# Fitting a minibinder to a rhodanese domain-containing protein

Let's begin with the surface our binder covers. It centres on a helix bearing hydrophobic, polar and charged side chains, bordered by loops and part of another helix. It belongs to our target, a rhodanese domain-containing protein from Oceanospirillum multiglobuliferum.

Here is the target: MSDQQLLSDESLFNHAGYRIKNYRAPVPSIAPYATTLSTAELQQAIKEDEVLLIDVLPTPFRAGKFIDTADHKNIPNSNWLPNTGKGVLDPFTSAYFAKKLHELTAGNRQHKLVFYCKTDCWMSWNACRRAAEEGYQNILWYSEGIDGWQKAGLPLVSAQSIQP

And here is our starting minibinder, 89 residues long: DKIKEEAEFFADHFYRTIVDFVFEKLKKKGLDTPKNLKKVKKAAKKFLKPMKKFIKKNPNATFDDFLEFLAKFTDEHEDKILKLAKKFQ

This is the structural model for those sequences.
């Protein structure tokens, strides 16, 4: 299915172009304002560049904190910002995303940001657009996500969310 | 001042976030009309004004100070934001 066909059902997106339904479905080849990385290209970027790895997979939020599930693993040295890949963020999660990215980048809007979730997962696709709308200019999308990393035989570690 | 410009950009961005959040709740109820969008935009301005006032009254605030204000403001007003959709029929 072409990228154009994957984007054609307007009911799956809001008027700002964010995916709002069926987050686990085939994704296009590119995300807005981002460069798509293969697993090999991501490995190279980690070795040669200062990149921030941002895992946007969701987890429950209760009593002011994220509940880290025991089974969640991600790429070593990732920054897990849960629930920030939804198409429409509640205002608290929106402020959380903006604040944590600013802290992680020390305000440098040119810092390389790699957003990922899983294979066939639109949440990292959304996060790329969101970061661009917040002024970040060096956005990379790892579309294969955790599944692609694992398929390549690369290690995963227990994930820890960044609390508010 | 670049810090002031950045803070005003985020205040407008956050205002749009509030509008979109409330309008999506209306959309789930079938109340997503152009008339209701105008009402949501108008009602949400009461959250934009304090953010812009903070920027104006705190010329020495850093962008970190603004983001901390934004997080605190959001937390204090969460219930009011969530209830905006109830006022539109």
């Amino acid at each position: 299915m072409s990228d154009q066909q994957l984007l054609s059902d307007e009911s799956l997106f809001n008027h700002a172009g964010y995916r709002i339904k069926n987050y686990r479905a085939p994704v296009p080849s590119i995300a807005p304002y981002a460069t798509t990385l293969s697993t090999a290209e991501l490995q190279q970027a980690i070795k040669e560049d200062e990149v921030l790895l941002i895992d946007v997979l969701p987890t429950p939020f209760r009593a002011g904190k994220f509940i880290d599930t025991a089974d969640h693993k991600n790429i070593p040295n990732s920054n897990w910002l849960p629930n920030t890949g939804k198409g429409v963020l509640d205002p608290f999660t929106s402020a959380y995303f903006a604040k944590k990215l600013h802290e992680l980048t020390a305000g440098n809007r040119q810092h390389k940001l790699v957003f990922y979730c899983k294979t066939d997962c639109w949440m990292s696709w959304n996060a790329c657009r969101r970061a661009a709308e917040e002024g970040y200019q060096n956005i990379l999308w790892y579309s294969e996500g955790i599944d692609g990393w694992q398929k390549a035989g690369l290690p995963l570690v227990s994930a820890q969310s960044i609390q508010p | 001042d670049k810090i002031k410009e950045e803070a005003e950009f985020f205040a407008d961005h956050f205002y749009r976030t509030i509008v979109d959040f409330v309008f999506e709740k209306l959309k789930k109820k079938g109340l997503d009309t152009p008339k209701n969008l105008k009402k949501v935009k108008k009602a949400a301005k009461k959250f934009l004004k304090p953010m812009k006032k903070f920027i104006k009254k705190n010329p020495n605030a850093t962008f970190d100070d603004f983001l901390e204000f934004l997080a605190k403001f959001t937390d204090e007003h969460e219930d009011k934001i969530l209830k905006l959709a109830k006022k539109f029929q």

Every structure and binding effect here is a prediction model's presumably reasonable guess, and none is measured. Each trial makes one or more swaps in the best design so far, which I'll call the baseline. At the outset, the model cannot place the binder on the target with confidence.

## Trial 1: Positions 14 and 24

We swap F to Y at position 14 and E to R at position 24, both in the binder's first helix. For binding, the pair is predicted to be detrimental. One adds a hydroxyl and the other reverses a charge, but neither design docks reliably, so contacts can't tell us why.

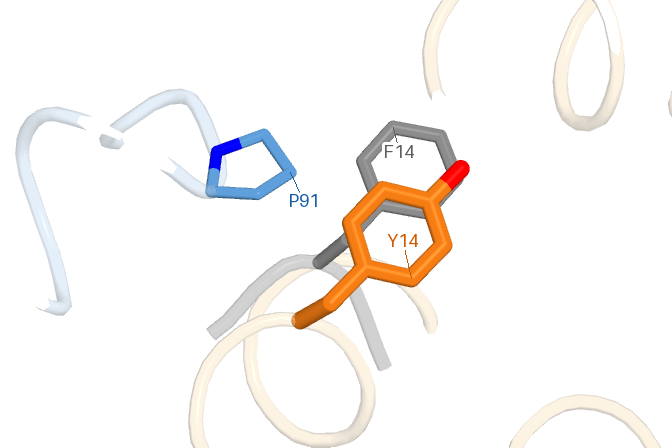
F to Y at position 14, with the old binder laid onto the new pose, the old side chain gray, the new one orange and target P91 blue. Here and below, any dashes link polar atoms that lie close in one sampled model; some don't hold up in repeat predictions, and the text doesn't count them.

## Trial 2: Position 21

In the same helix, we swap F to N at position 21. Our model suggests that this hinders recognition of the target. Trading an aromatic ring for a small amide may remove useful hydrophobic surface, though the binder's placement remains uncertain.

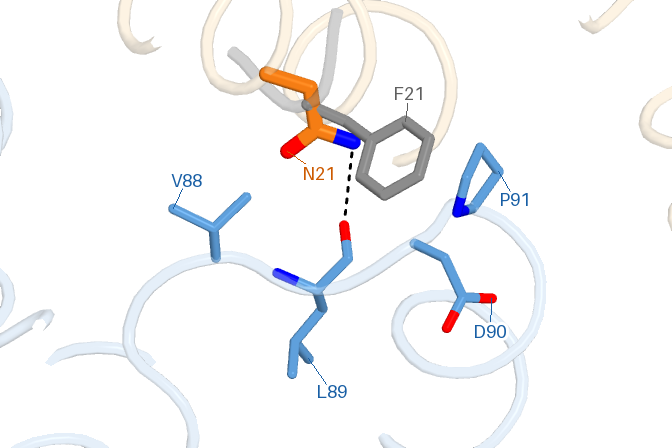
F to N at position 21, beside target V88, L89, D90 and P91.

## Trial 3: Positions 21 and 24

Now take F to Q at position 21 with E to M at position 24. Against the baseline, these are predicted to leave a poorer binder. Again an amide replaces the ring, but with paired swaps and no trustworthy pose, we can't assign blame.

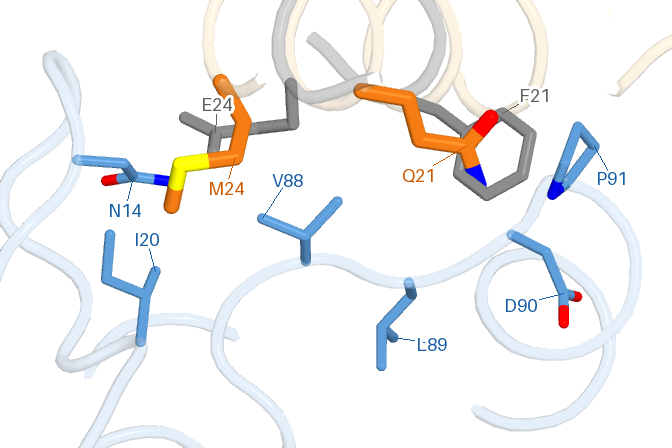
F to Q at position 21 and E to M at position 24, near target I20, V88 and P91.

## Trial 4: Position 17

Under a swap of T to A at position 17, in the first helix, the interface is expected to become weaker. The side chain loses its hydroxyl and a methyl group, but we have no dependable contacts to interpret.

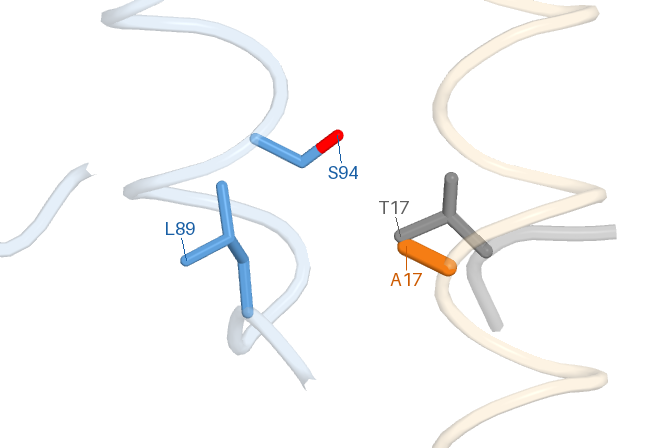
T to A at position 17, beside target L89 and S94.

## Trial 5: Position 10

Earlier in that helix, we swap F to V at position 10. Seemingly, the variant's predicted affinity is lower than the baseline's. Valine is smaller and less comfortable in helices, though without a settled pose that explanation is speculation. We keep the starting design.

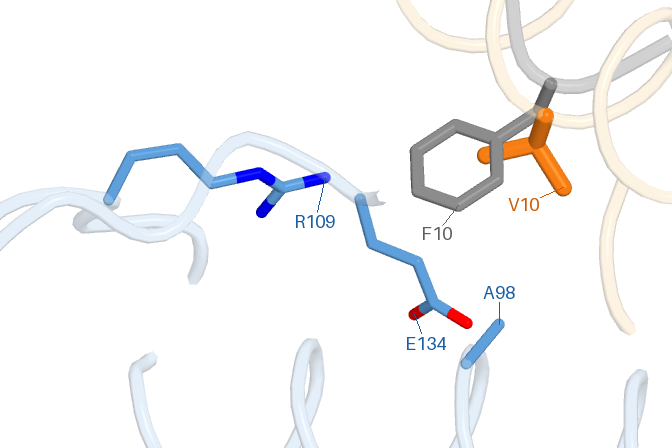
F to V at position 10, with target A98, R109 and E134.

## Trial 6: Position 71

Over in the third helix, we swap A to M at position 71. For binding, this is predicted to be highly beneficial. The binder now takes a well-defined position, with M71 nestled among target F92, A95, Y96, K99 and P164. Methionine's long, flexible side chain plausibly fills a hydrophobic hollow that alanine cannot reach into. This becomes our baseline.

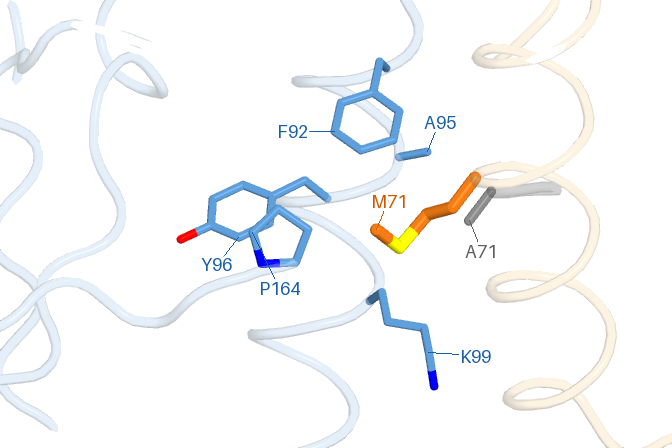
A to M at position 71, among target F92, A95, Y96, K99 and P164.

## Trial 7: Position 68

One turn away, we swap E to D at position 68. Our model suggests that this hinders recognition. Binder E68 both lies against target K99 and forms a salt bridge with it, whereas the shorter D68 keeps only the bridge. Length apparently matters as well as charge, and E68 stays.

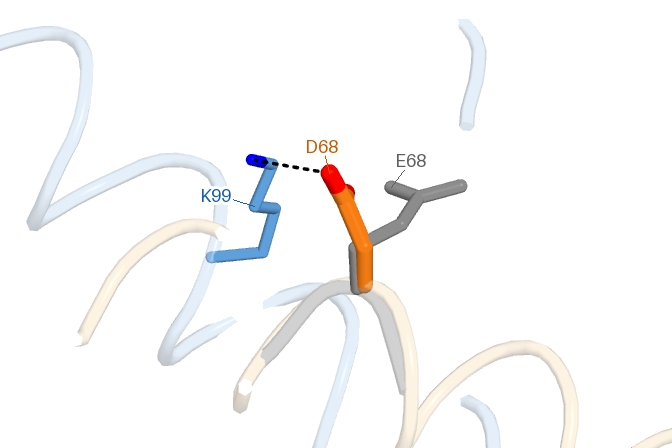
E to D at position 68, beside target K99.

## Trial 8: Position 74

Still in the third helix, we swap T to F at position 74. This is predicted to give a better binder than the baseline. Threonine already touches target P91 and F92, and phenylalanine also reaches A95. The broader nonpolar surface seems to outweigh a lost contact between binder F14 and target P91. We carry F74 forward.

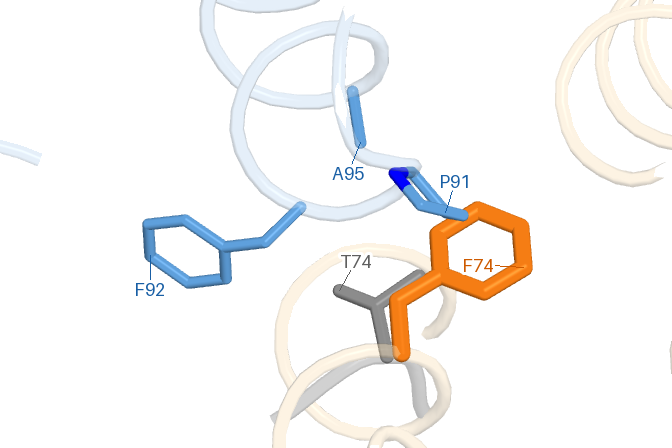
T to F at position 74, with target P91, F92 and A95.

## Trial 9: Positions 67 and 70

Next come L to D at position 67 and L to Y at position 70. Under these swaps, the modelled interface becomes far weaker. In the baseline's third helix, L67 rests against target A98, K99 and H102, while L70 just grazes A95. Afterwards, the model can no longer place the binder reliably. Burying a carboxylate could be costly, and so could accommodating a tyrosine, but we can't separate the two. Both leucines stay.

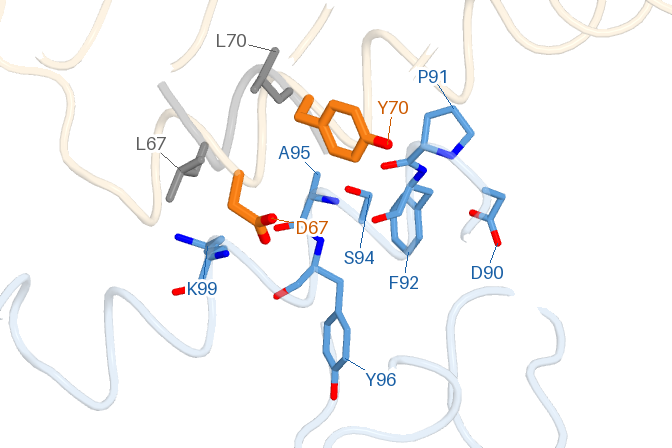
L to D at position 67 and L to Y at position 70, laid onto the earlier design's pose near target residues including A95 and K99.

## Trial 10: Positions 17 and 20

Back in the first helix, we swap T to A at position 17 and D to N at position 20. The computed affinity appears lower than the baseline's. Binder T17 sits against target S94 and hydrogen bonds to it, while A17 only brushes L89 and S94. Binder N20 preserves the packing and hydrogen bond that D20 makes with target H15. I suspect the missing hydroxyl, although losing the charge may matter too. We keep neither swap.

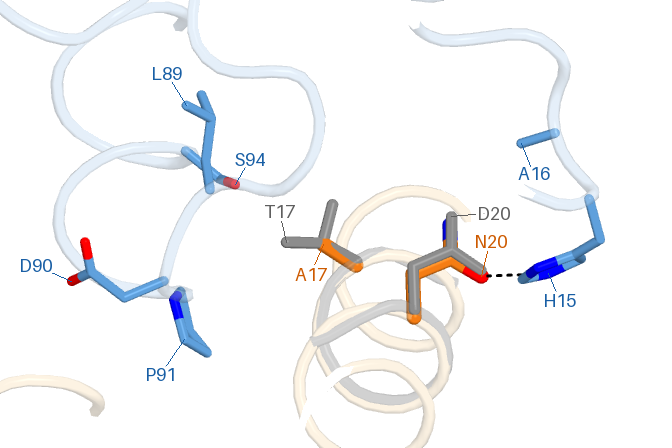
T to A at position 17 and D to N at position 20, near target H15, L89 and S94.

## Trial 11: Position 74

Now we swap F to I at position 74. For binding, this is predicted to be severely detrimental. Isoleucine meets target P91 and F92 but, like threonine, misses A95, which suggests that these short, branched side chains lack the reach. Binder D64 also loses its salt bridge to target K99. New packing by binder F10, F14 and L70 apparently can't compensate, so F74 stays.

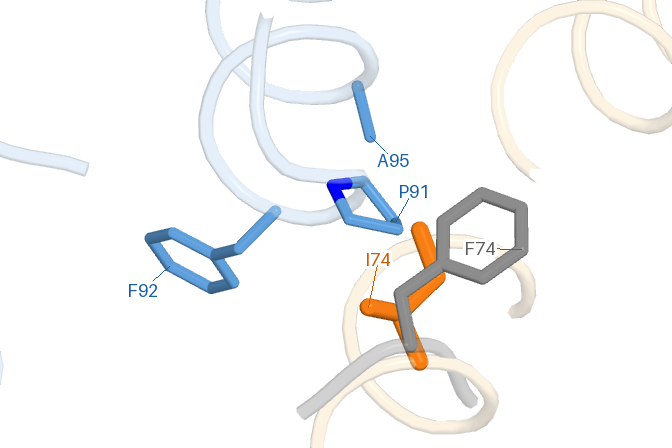
F to I at position 74, with target P91, F92 and A95.

## Trial 12: Position 10

We try F to V at position 10 on the current baseline. Our model suggests that it greatly hinders recognition. This time we have contacts to read: binder F10 leans on target E134, whereas valine makes no lasting contact. That seems a small loss for so large an effect, so the ring may also support the binder's own fold. We retain it.

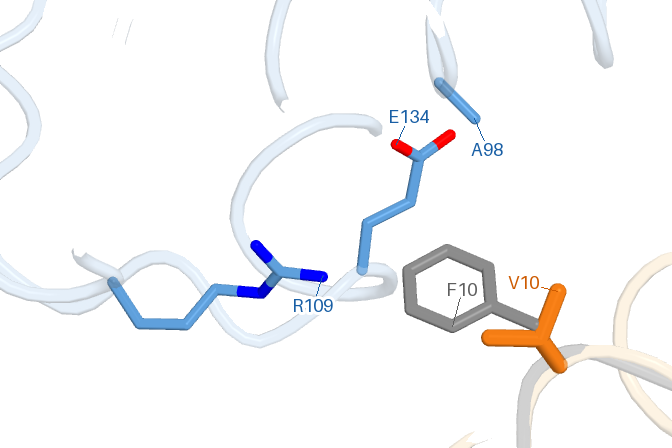
F to V at position 10, with target A98, R109 and E134.

## Trial 13: Position 25

Swapping K to E at position 25 is predicted to leave the binder about as good as the baseline. Neither residue steadily engages the target from this first-helix position, which probably explains why charge reversal is tolerated. Binder F10 gains contact with target A98 to no clear benefit, and the baseline stands.

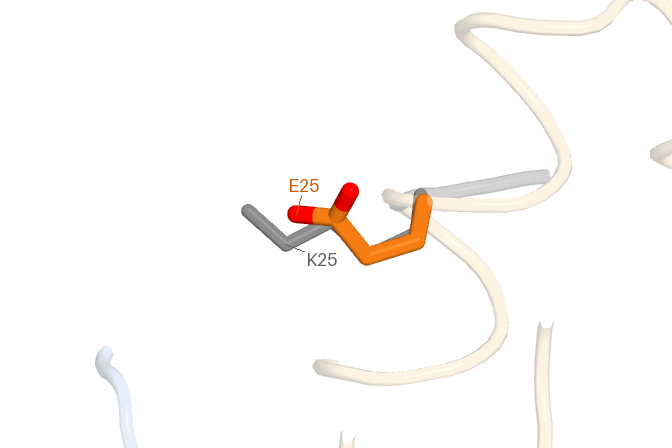
K to E at position 25, with no target residue close enough to draw.

## Trial 14: Positions 18 and 37

We pair I to M at position 18 with L to A at position 37. The interface is expected to become neither appreciably stronger nor weaker. Methionine takes over isoleucine's contact with target P91, so either hydrophobic side chain seems to serve. Position 37, in the second helix, has no persistent target contact either way. Neither swap is kept.

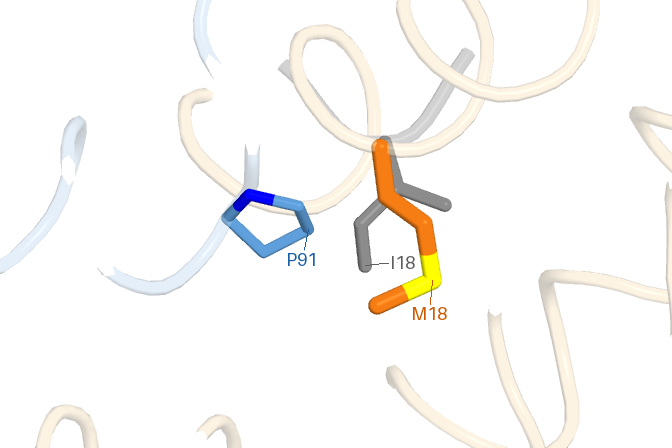
I to M at position 18, beside target P91.

## Trial 15: Position 27

Late in the first helix, we swap K to M at position 27. The predicted affinity seems much the same as the baseline's. Both residues touch target I20, suggesting that lysine contributes through its hydrocarbon stem, which methionine can mimic. We stay with K27.

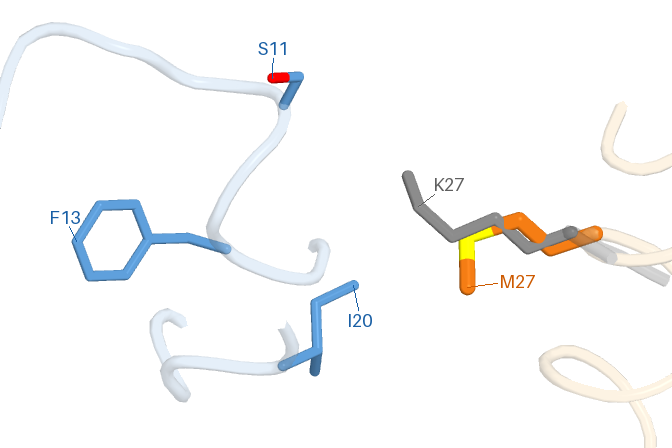
K to M at position 27, near target S11, F13 and I20.

## Trial 16: Positions 9 and 14

Here we swap F to Y at position 9 and F to I at position 14. For binding, the combination is modelled as detrimental. Position 9 trades packing against target E134 for a hydrogen bond to the backbone of E133. Binder F14 covers target S94, A95 and A98, whereas I14 merely skims P91, S94 and A95. Elsewhere, binder F74 loses target A95 while binder F10 gains A98. Thinner packing on the target helix is a plausible cause, but neither swap is tested alone. Both are dropped.

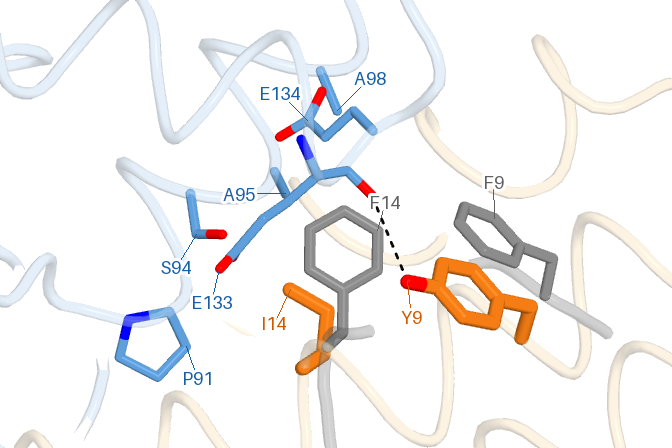
F to Y at position 9 and F to I at position 14, near target S94, A95, A98, E133 and E134.

## Trial 17: Positions 24 and 63

We swap E to H at position 24, in the first helix, and F to K at position 63, in the third. Our model suggests that together they enhance recognition. Binder H24 keeps glutamate's contact with target V88 and adds I20, while K63 lies against target H102 as phenylalanine does. Binder T17 gains target P91, although binder F10 and L67 let go of E134 and H102, respectively. The histidine ring may suit those hydrophobic loop residues, but the credit belongs to the pair, and we keep both.

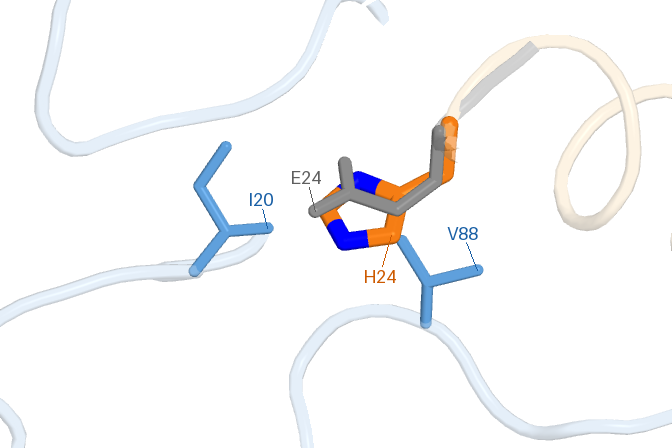
E to H at position 24, beside target I20 and V88.

## What this target wants

Our best design carries H24, K63, M71 and F74. It has a confidently modelled interface and is predicted to bind far better than the start.

Here is its sequence: DKIKEEAEFFADHFYRTIVDFVFHKLKKKGLDTPKNLKKVKKAAKKFLKPMKKFIKKNPNATKDDFLEFLMKFFDEHEDKILKLAKKFQ

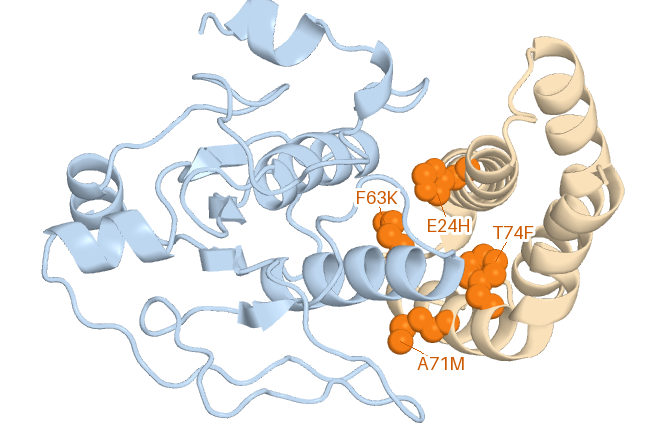
The whole final complex, with the target pale blue, the binder pale orange and side chains that differ from the start as orange spheres.

So what do the predictions favor? Above all, they favor hydrophobic coverage of the target helix from P91 to K99. The binder's third helix supplies a long, flexible M71, an aromatic F74 and an aliphatic L67. Its first helix adds rings at F14 and F21, with isoleucine or methionine at position 18.

Around that core, they favor well-matched polar partners: binder T17 and D20 hydrogen bond to target S94 and H15, binder D64 and E68 pair with target K99, and binder E6 pairs with target R109. Binder H24 and K63 are favored together, while positions 25 and 27 tolerate the swaps we try.

Finally, the predictions argue against shortening E68 or replacing the rings at positions 10, 21 and 74 with smaller side chains, even though F10 ends up without a steady target contact. They also disfavor alanine at position 17 and, as a pair, aspartate at 67 with tyrosine at 70. On this surface, the model prefers side chains with enough reach to pack closely, including those that carry a charge.